The target was an Xcc1710-like domain-containing protein from unclassified Gammaproteobacteria.

Target sequence: MKIDIDYNPKGYNKIQGYSAGKIIIAGRDYTSSLILMRSSLISDWPPERHTDMRSEHFSLFLELKPEVLLIGTGRKLEFLNQEITLPLQRASIGCEVMDTGAACRTYNYLVDEGRDVAAALLMIEPSVI

Starting antibody Fv, with its heavy (H:) and light (L:) chains each numbered sequentially: VH: EVQLVESGGGLVQPKGSLKLSCAASGFTFSLYAMNWVRQAPGKGLEWVARISYDNGDIVTYYADSVKDRFTISRDDSQSMLYLQMNNLKTEDTAMYYCVRQRFKYWGQGTSVTVSS VL: DIQMTQSPASLSASVGETVTITCRASGNILIYVAWFQQKQGKSPQLLVYNAEYLADGVPSRFSGSGSGTQYSLKINSLQPEDFGSYYCQHQYNDPLTFGGGTKLEIK

Structure prediction before any mutation:
């Protein structure tokens, strides 16, 4: 997988905030889908909507083997085809699908408890005003 | 390093056909949606086509100006993007660019001239 | 289909001036706007994405703004390397249409 990776050598990653179109980590704004782990971050993760997701987008977790993977589907919880996450379940990786806001909050809670958690996050879509 | 290299351009008569190719390297090609963008001489940029996946199935989108004449396709095993252009018109004369999802990475382009 | 109306079509300015290029979308595109610079004979280069975020390596004298249907690219303190063509593009839904472009020339 050849995606840009940011490492956090000073500690573990926490999400400092989120809003429509933005997630703030370590003082930096991220505006595209991303994967977040305790000590690393992959920016510009290719899926932009839940319907873009395929099992290939999650294959890196078969090597990284987090205890839990949180999948944030954007503004609302969206259902994922069971085939997308089945390889992870077979590798004993817990998968939880939720809206991105919930994923951000759950990630912070689990990482603070010392859990080996990863989050794959779509951005919260801006609302029409 | 991400690289996109187009080929297959050339001179073709109206109503003719041409197939463009784009060789991708430096990234996992199958994970990304891909686009073709063109630019007629002295004119602006025109998006032509996009190929992506929707719920695991290939989906394609086209500009109205090329719909039913052009076909975008991909070969993920060879990291190749294609544009089959049929029933060519003089207004299809342009530089054609291969462009990755999010439009950060562009090829150098391949030139197509349709001359009556 | 959403159309992007870009203005002005051409612009003459001196080094050190500030210029603004605008795009109007025919429907709400929810900040999904990119801006590109193209120098003669070269491929376009991404400057701004999601209306206001600079692509890597883009100087801070460039800024993007806007929401809804109105978007702008501002270039503060023009430099000689900034002359060329500029394009907006919406990335909200297909087709991913470009604006007509702005040719920025040295006065």
């Amino acid at each position: 997988m050849k995606i840009d990776i940011d490492y956090n050598p000073k500690g573990y990653n926490k999400i400092q905030g989120y809003s429509a179109g933005k997630i703030i980590i370590a003082g930096r704004d991220y505006t595209s889908s991303l994967i977040l782990m305790r000590s690393s971050l992959i920016s510009d993760w290719p899926p932009e909507r839940h319907t873009d997701m395929r099992s290939e987008h999650f294959s890196l977790f078969l090597e990284l083997k987090p205890e839990v993977l949180l999948i944030g589907t954007g503004r609302k919880l969206e259902f994922l085809n069971q085939e997308i996450t089945l390889p992870l379940q077979r590798a004993s990786i817990g998968c939880e699908v939720m809206d991105t806001g919930a994923a951000c909050r759950t990630y912070n809670y689990l990482v603070d408890e010392g859990r080996d958690v990863a989050a794959a996050l779509l951005m919260i879509e801006p609302s029409v005003i | 390093e991400v690289q996109l290299v187009e080929s297959g351009g050339g001179l073709v008569q109206p109503k003719g056909s041409l197939k463009l190719s784009c060789a991708a390297s430096g990234f996992t090609f199958s994970l990304y949606a891909m686009n073709w963008v063109r630019q007629a001489p002295g004119k602006g940029l025109e998006w032509v086509a996009r190929i992506s996946y929707d719920n695991g199935d290939i989906v394609t989108y086209y500009a109205d100006s090329v719909k039913d004449r052009f076909t975008i396709s991909r070969d993920d095993s060879q990291s190749m993007l294609y544009l089959q252009m049929n029933n060519l018109k003089t207004e299809d004369t342009a530089m054609y660019y291969c462009v990755r999802q999010r439009f950060k990475y562009w090829g150098q382009g391949t030139s197509v001239t349709v001359s009556s | 289909d959403i159309q992007m109306t870009q203005s002005p079509a051409s612009l003459s300015a001196s080094v050190g001036e500030t210029v603004t290029i605008t795009c109007r979308a025919s429907g709400n595109i929810l900040i999904y706007v990119a801006w590109f610079q193209q120098k003669q004979g070269k491929s376009p280069q991404l400057l701004v994405y999601n209306a206001e975020y600079l692509a890597d390596g883009v100087p801070s004298r460039f800024s993007g703004s806007g929401s809804g249907t109105q978007y702008s690219l501002k270039i503060n303190s023009l430099q000689p390397e900034d002359f060329g063509s500029y394009y907006c593009q919406h990335q909200y839904n297909d087709p991913l249409t470009f604006g007509g472009g702005t040719k920025l020339e040295i006065k």

All structures and outcomes were computed by a predictive model, and none was confirmed by experiment.

The first design combined H:p.Tyr53Ile and L:p.Tyr53Ile. In CDR-H2, H:Tyr53 had rested against target Arg54, while L:Tyr53 in CDR-L2 had lain against target Asp29 and Thr31. The variant seemed, in prediction, to bind far less strongly than the starting antibody. It could not be placed reliably on the target. Branched isoleucine may have replaced a flat ring poorly, at either site or both.

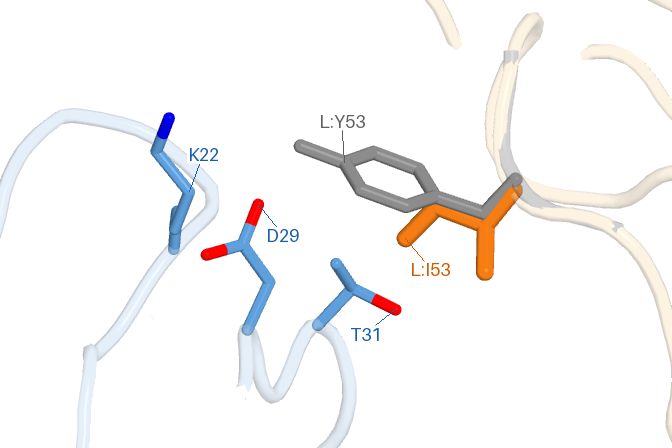
L:p.Tyr53Ile, overlaid on the earlier pose near target Lys22, Asp29 and Thr31, with the old side chain gray, the new one orange and target residues blue. These views use one predicted model apiece and draw its polar contacts as dashes; some don't hold up in repeat predictions, and the text doesn't count them.

H:p.Arg102Leu altered a CDR-H3 arginine that had touched target Ser32, formed a salt bridge with Glu48 and hydrogen-bonded to the backbone of Asp44, Trp45 and Pro46. Relative to the starting antibody, predicted binding was probably much worse. No dependable binding mode emerged. Leucine has neither charge nor side-chain hydrogen-bond donors, and presumably could not satisfy this acidic loop.

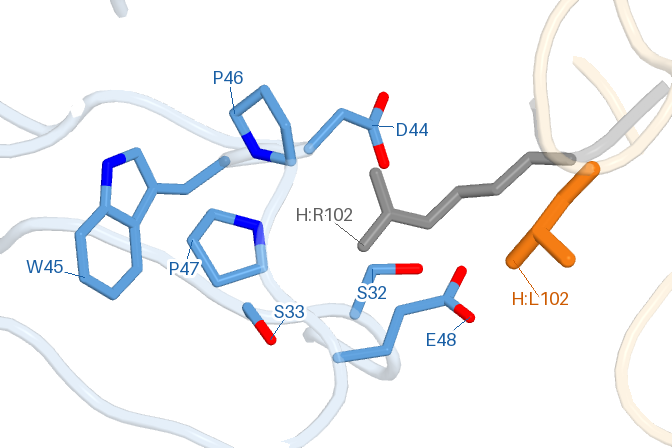
H:p.Arg102Leu, overlaid on the earlier pose beside target Asp44 to Glu48.

L:p.Leu30Ser shortened a CDR-L1 side chain that had leaned on target Val128. For this variant, binding was expected to be stronger than the starting antibody's, and it became the current lead. Serine only grazed target Pro126, Ser127 and Val128, but L:Asn28 and L:Tyr92 now met Val128, while H:Arg102 lost its bond to the Pro46 backbone. Removing bulk may have let the target's tail settle against neighboring residues.

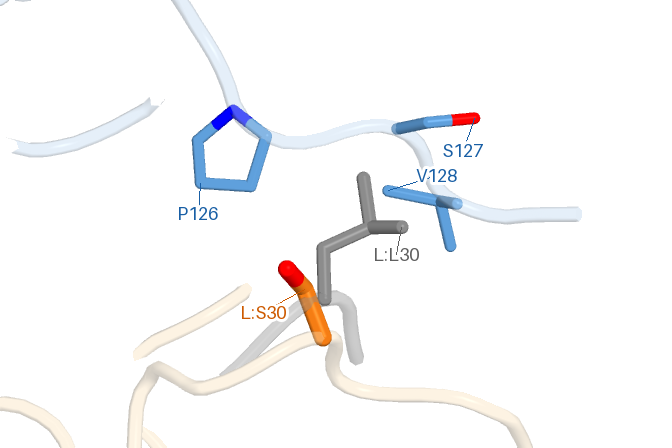
L:p.Leu30Ser beside target Pro126, Ser127 and Val128.

L:p.Tyr32Asn removed a CDR-L1 ring that had sat against target Pro126. By the model, the variant should have bound far less tightly than the current lead. Its position on the target was uncertain. Aromatic faces pair well with proline rings, and a small polar amide probably offered too little surface.

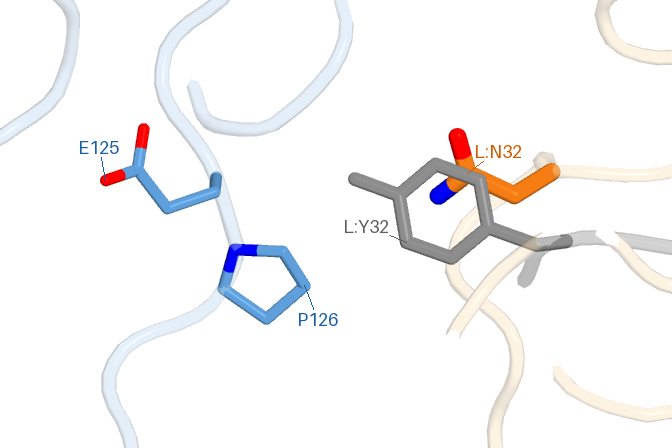
L:p.Tyr32Asn near target Glu125 and Pro126.

The next design paired H:p.Thr28Ser with H:p.Asp54Ser. H:Thr28 in CDR-H1 had made no lasting target contact, and H:Asp54 in CDR-H2 had hydrogen-bonded to target Thr51. The modelled variant looked like a better binder than the current lead, and both edits were carried forward. H:Ser28 likewise made no lasting contact, and H:Ser54 merely brushed Thr51. The contacts did not explain the gain, and neither edit could be credited alone.

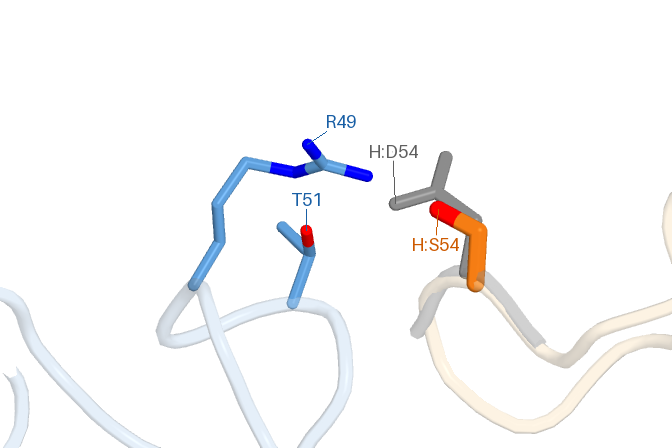
H:p.Asp54Ser near target Arg49 and Thr51.

H:p.Tyr32Trp enlarged a CDR-H1 ring that had lain against target Pro46. The model predicted improved binding, and this design became the current lead. Tryptophan covered both Pro46 and Asp44, and H:Arg102 recovered its bond to the Pro46 backbone, although L:Asn50 lost one to the backbone of target Thr31. The broader indole probably fitted this loop more fully.

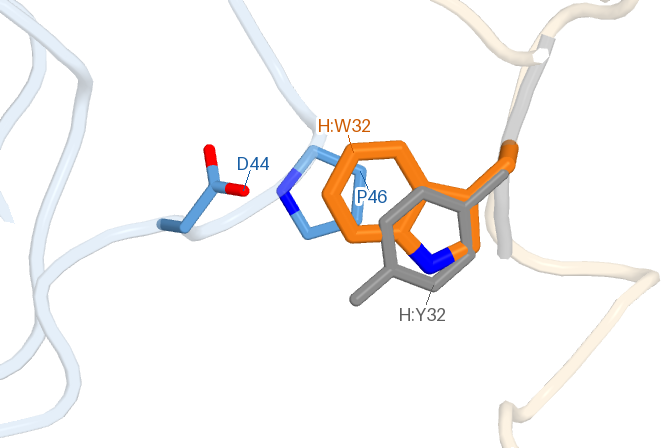
H:p.Tyr32Trp beside target Asp44 and Pro46.

H:p.Leu31Tyr was tested with L:p.Asn28Tyr. In CDR-H1, H:Leu31 had nestled against the target's helical residues Glu56 and His57, its backbone bonding to His57, while L:Asn28 in CDR-L1 had touched target Val128. It seemed from the prediction that the variant bound far less strongly than the current lead. Yet H:Tyr31 kept those contacts, reached target Met1 and Pro46, and bonded to Ser59 and the Glu56 backbone. L:Tyr28 retained Val128 and bonded to the Ser127 backbone, while L:Tyr92 lost Val128. These mostly richer contacts left the decline unexplained.

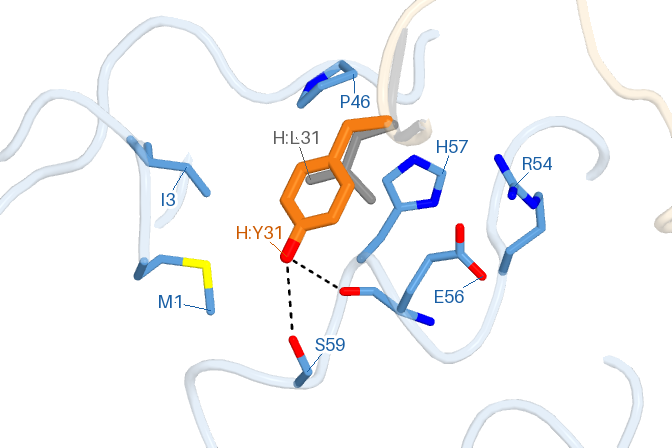
H:p.Leu31Tyr among target Met1, Pro46, Glu56, His57 and Ser59.

H:p.Tyr53Asn and L:p.Tyr32Gln replaced the rings that had met target Arg54 and Pro126, respectively. Relative to the current lead, computed binding was probably much worse. The model found no convincing arrangement of the complex. Amides likely lacked the broad faces these partners favored, as with the earlier asparagine at L:32, though the two effects could not be separated.

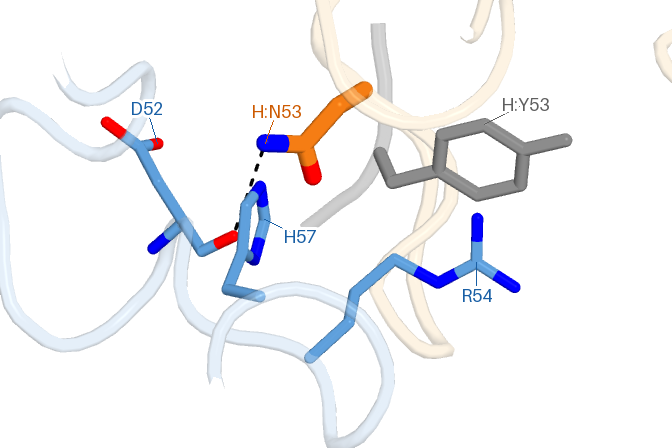
H:p.Tyr53Asn near target Asp52, Arg54 and His57.

L:p.Asn50Thr changed a CDR-L2 residue that had hydrogen-bonded to target Thr31. Binding was expected to be on par with that of the current lead, which was retained. Threonine preserved the bond and also pressed against Thr31, suggesting that either small polar side chain could serve.

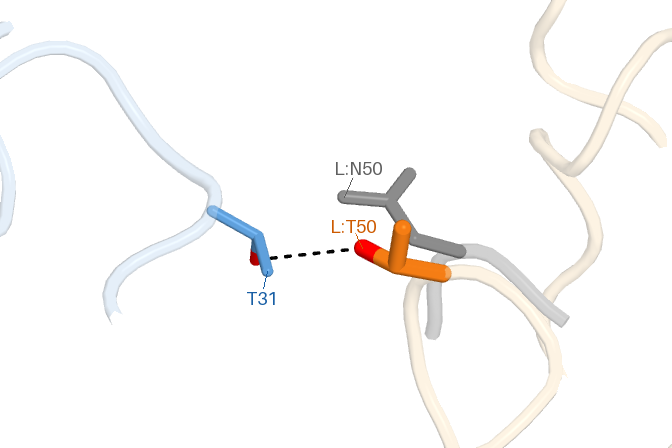
L:p.Asn50Thr beside target Thr31.

Another design joined H:p.Arg102His to L:p.Ile31Trp. In the current lead, H:Arg102 had formed salt bridges with target Asp44 and Glu48 and bonded to the Trp45 and Pro46 backbone, while L:Ile31 in CDR-L1 had touched target Pro126. According to the model, the variant should have bound far less tightly. Histidine managed only a hydrogen bond to Glu48. Tryptophan kept Pro126 and reached target Ala20, but L:Asn28 lost Val128. Shorter, largely neutral histidine was a plausible cause, although tryptophan may have contributed.

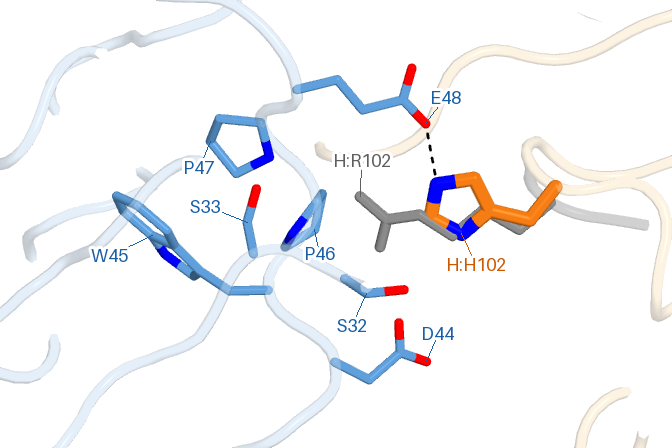
H:p.Arg102His beside target Asp44 to Glu48.

H:p.Arg100Lys exchanged a CDR-H3 arginine that had formed a salt bridge with target Asp44. In prediction, the variant looked like a worse binder than the current lead. Lysine held no persistent target contact, and H:Arg102 no longer packed against target Glu48. Positive charge alone was apparently insufficient without arginine's reach and forked guanidinium group.

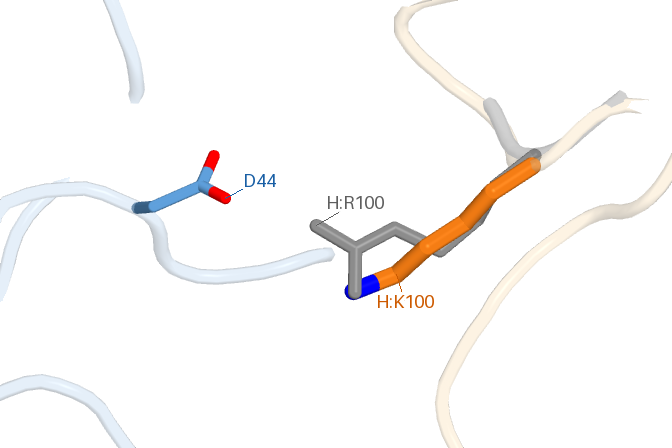
H:p.Arg100Lys near target Asp44.

H:p.Arg100His replaced the same partner of target Asp44. The model predicted impaired binding compared with the current lead. Histidine also failed to engage the target steadily, and H:Arg102 again lost its packing against Glu48. This supported the inference that the position needed arginine's geometry.

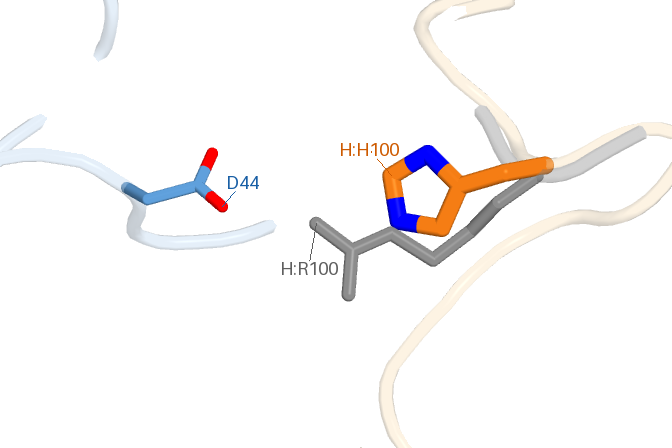
H:p.Arg100His near target Asp44.

H:p.Gly56Gln added a side chain in CDR-H2, where glycine had only skimmed target Arg54. The modelled variant seemed to bind far less strongly than the current lead. No trustworthy complex was obtained. Glutamine may have crowded the site, or the loop may have needed a backbone conformation that glycine adopts more easily.

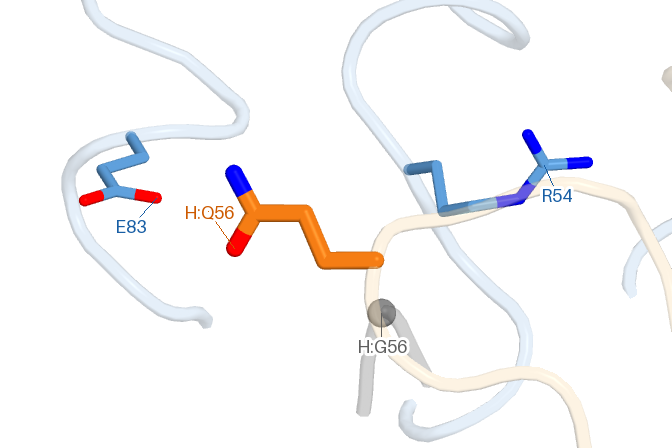
H:p.Gly56Gln, overlaid on the earlier pose near target Arg54 and Glu83.

H:p.Tyr53Trp was combined with H:p.Arg102Asp. The tyrosine had rested on target Arg54, and the arginine had linked target Asp44, Glu48 and the backbone between them. Relative to the current lead, predicted binding was probably much worse. The antibody could not be positioned with confidence. Aspartate would likely have repelled the two acidic residues, and the effect of tryptophan remained unresolved.

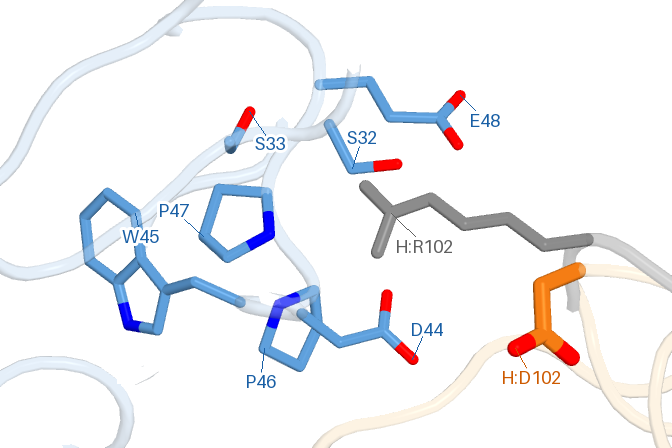
H:p.Arg102Asp, overlaid on the earlier pose beside target Asp44 to Glu48.

H:p.Ser54Asp, a reversion, accompanied L:p.Asn28Arg. The serine had lightly touched target Thr51, and the asparagine had rested on target Val128. Binding was expected to be on par with the current lead's, and neither edit was kept. Aspartate restored the hydrogen bond to Thr51, while arginine only grazed Val128 and Ile129. Both edits may have been neutral, or their effects may have cancelled.

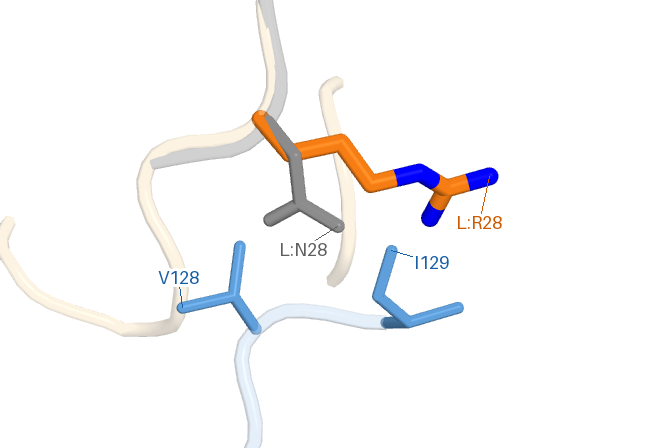
L:p.Asn28Arg near target Val128 and Ile129.

The best design overall carried H:p.Thr28Ser, H:p.Tyr32Trp, H:p.Asp54Ser and L:p.Leu30Ser. Its interface was modelled with confidence, and it was predicted to bind far better than the starting antibody.

Final sequence: VH: EVQLVESGGGLVQPKGSLKLSCAASGFSFSLWAMNWVRQAPGKGLEWVARISYSNGDIVTYYADSVKDRFTISRDDSQSMLYLQMNNLKTEDTAMYYCVRQRFKYWGQGTSVTVSS VL: DIQMTQSPASLSASVGETVTITCRASGNISIYVAWFQQKQGKSPQLLVYNAEYLADGVPSRFSGSGSGTQYSLKINSLQPEDFGSYYCQHQYNDPLTFGGGTKLEIK

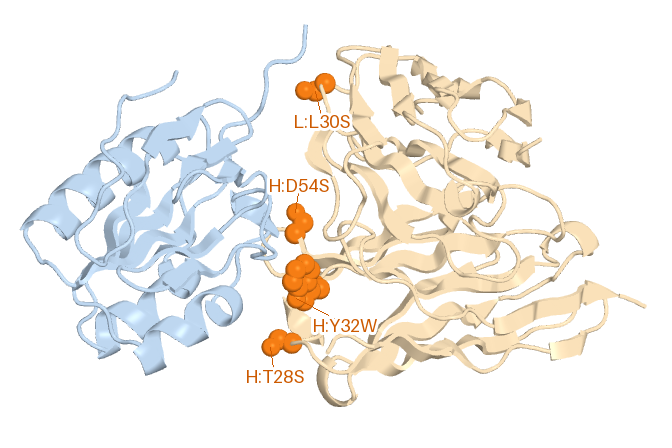
The whole final complex, with the target pale blue, the antibody pale orange and side chains that differ from the start as orange spheres.

The predictions favored arginine at both H:100 and H:102, facing the target's acidic loop from Asp44 to Glu48. H:Gln101 added hydrogen bonds there, and tryptophan surpassed tyrosine at H:32. At the target's tail, they favored tyrosine at L:32 against Pro126 and a small serine at L:30, with L:Asn28 and L:Tyr92 meeting Val128. Either asparagine or threonine at L:50 suited target Thr31.

H:Leu31, H:Tyr53, L:Ile31 and L:Tyr53 also supplied packing and appeared worth keeping, although they were changed only in paired edits. The predictions argued against replacing either CDR-H3 arginine, even with lysine at H:100, against exchanging interface rings for amides, and against glutamine in place of H:Gly56. Extra contacts from bulkier side chains did not by themselves ensure better predicted binding.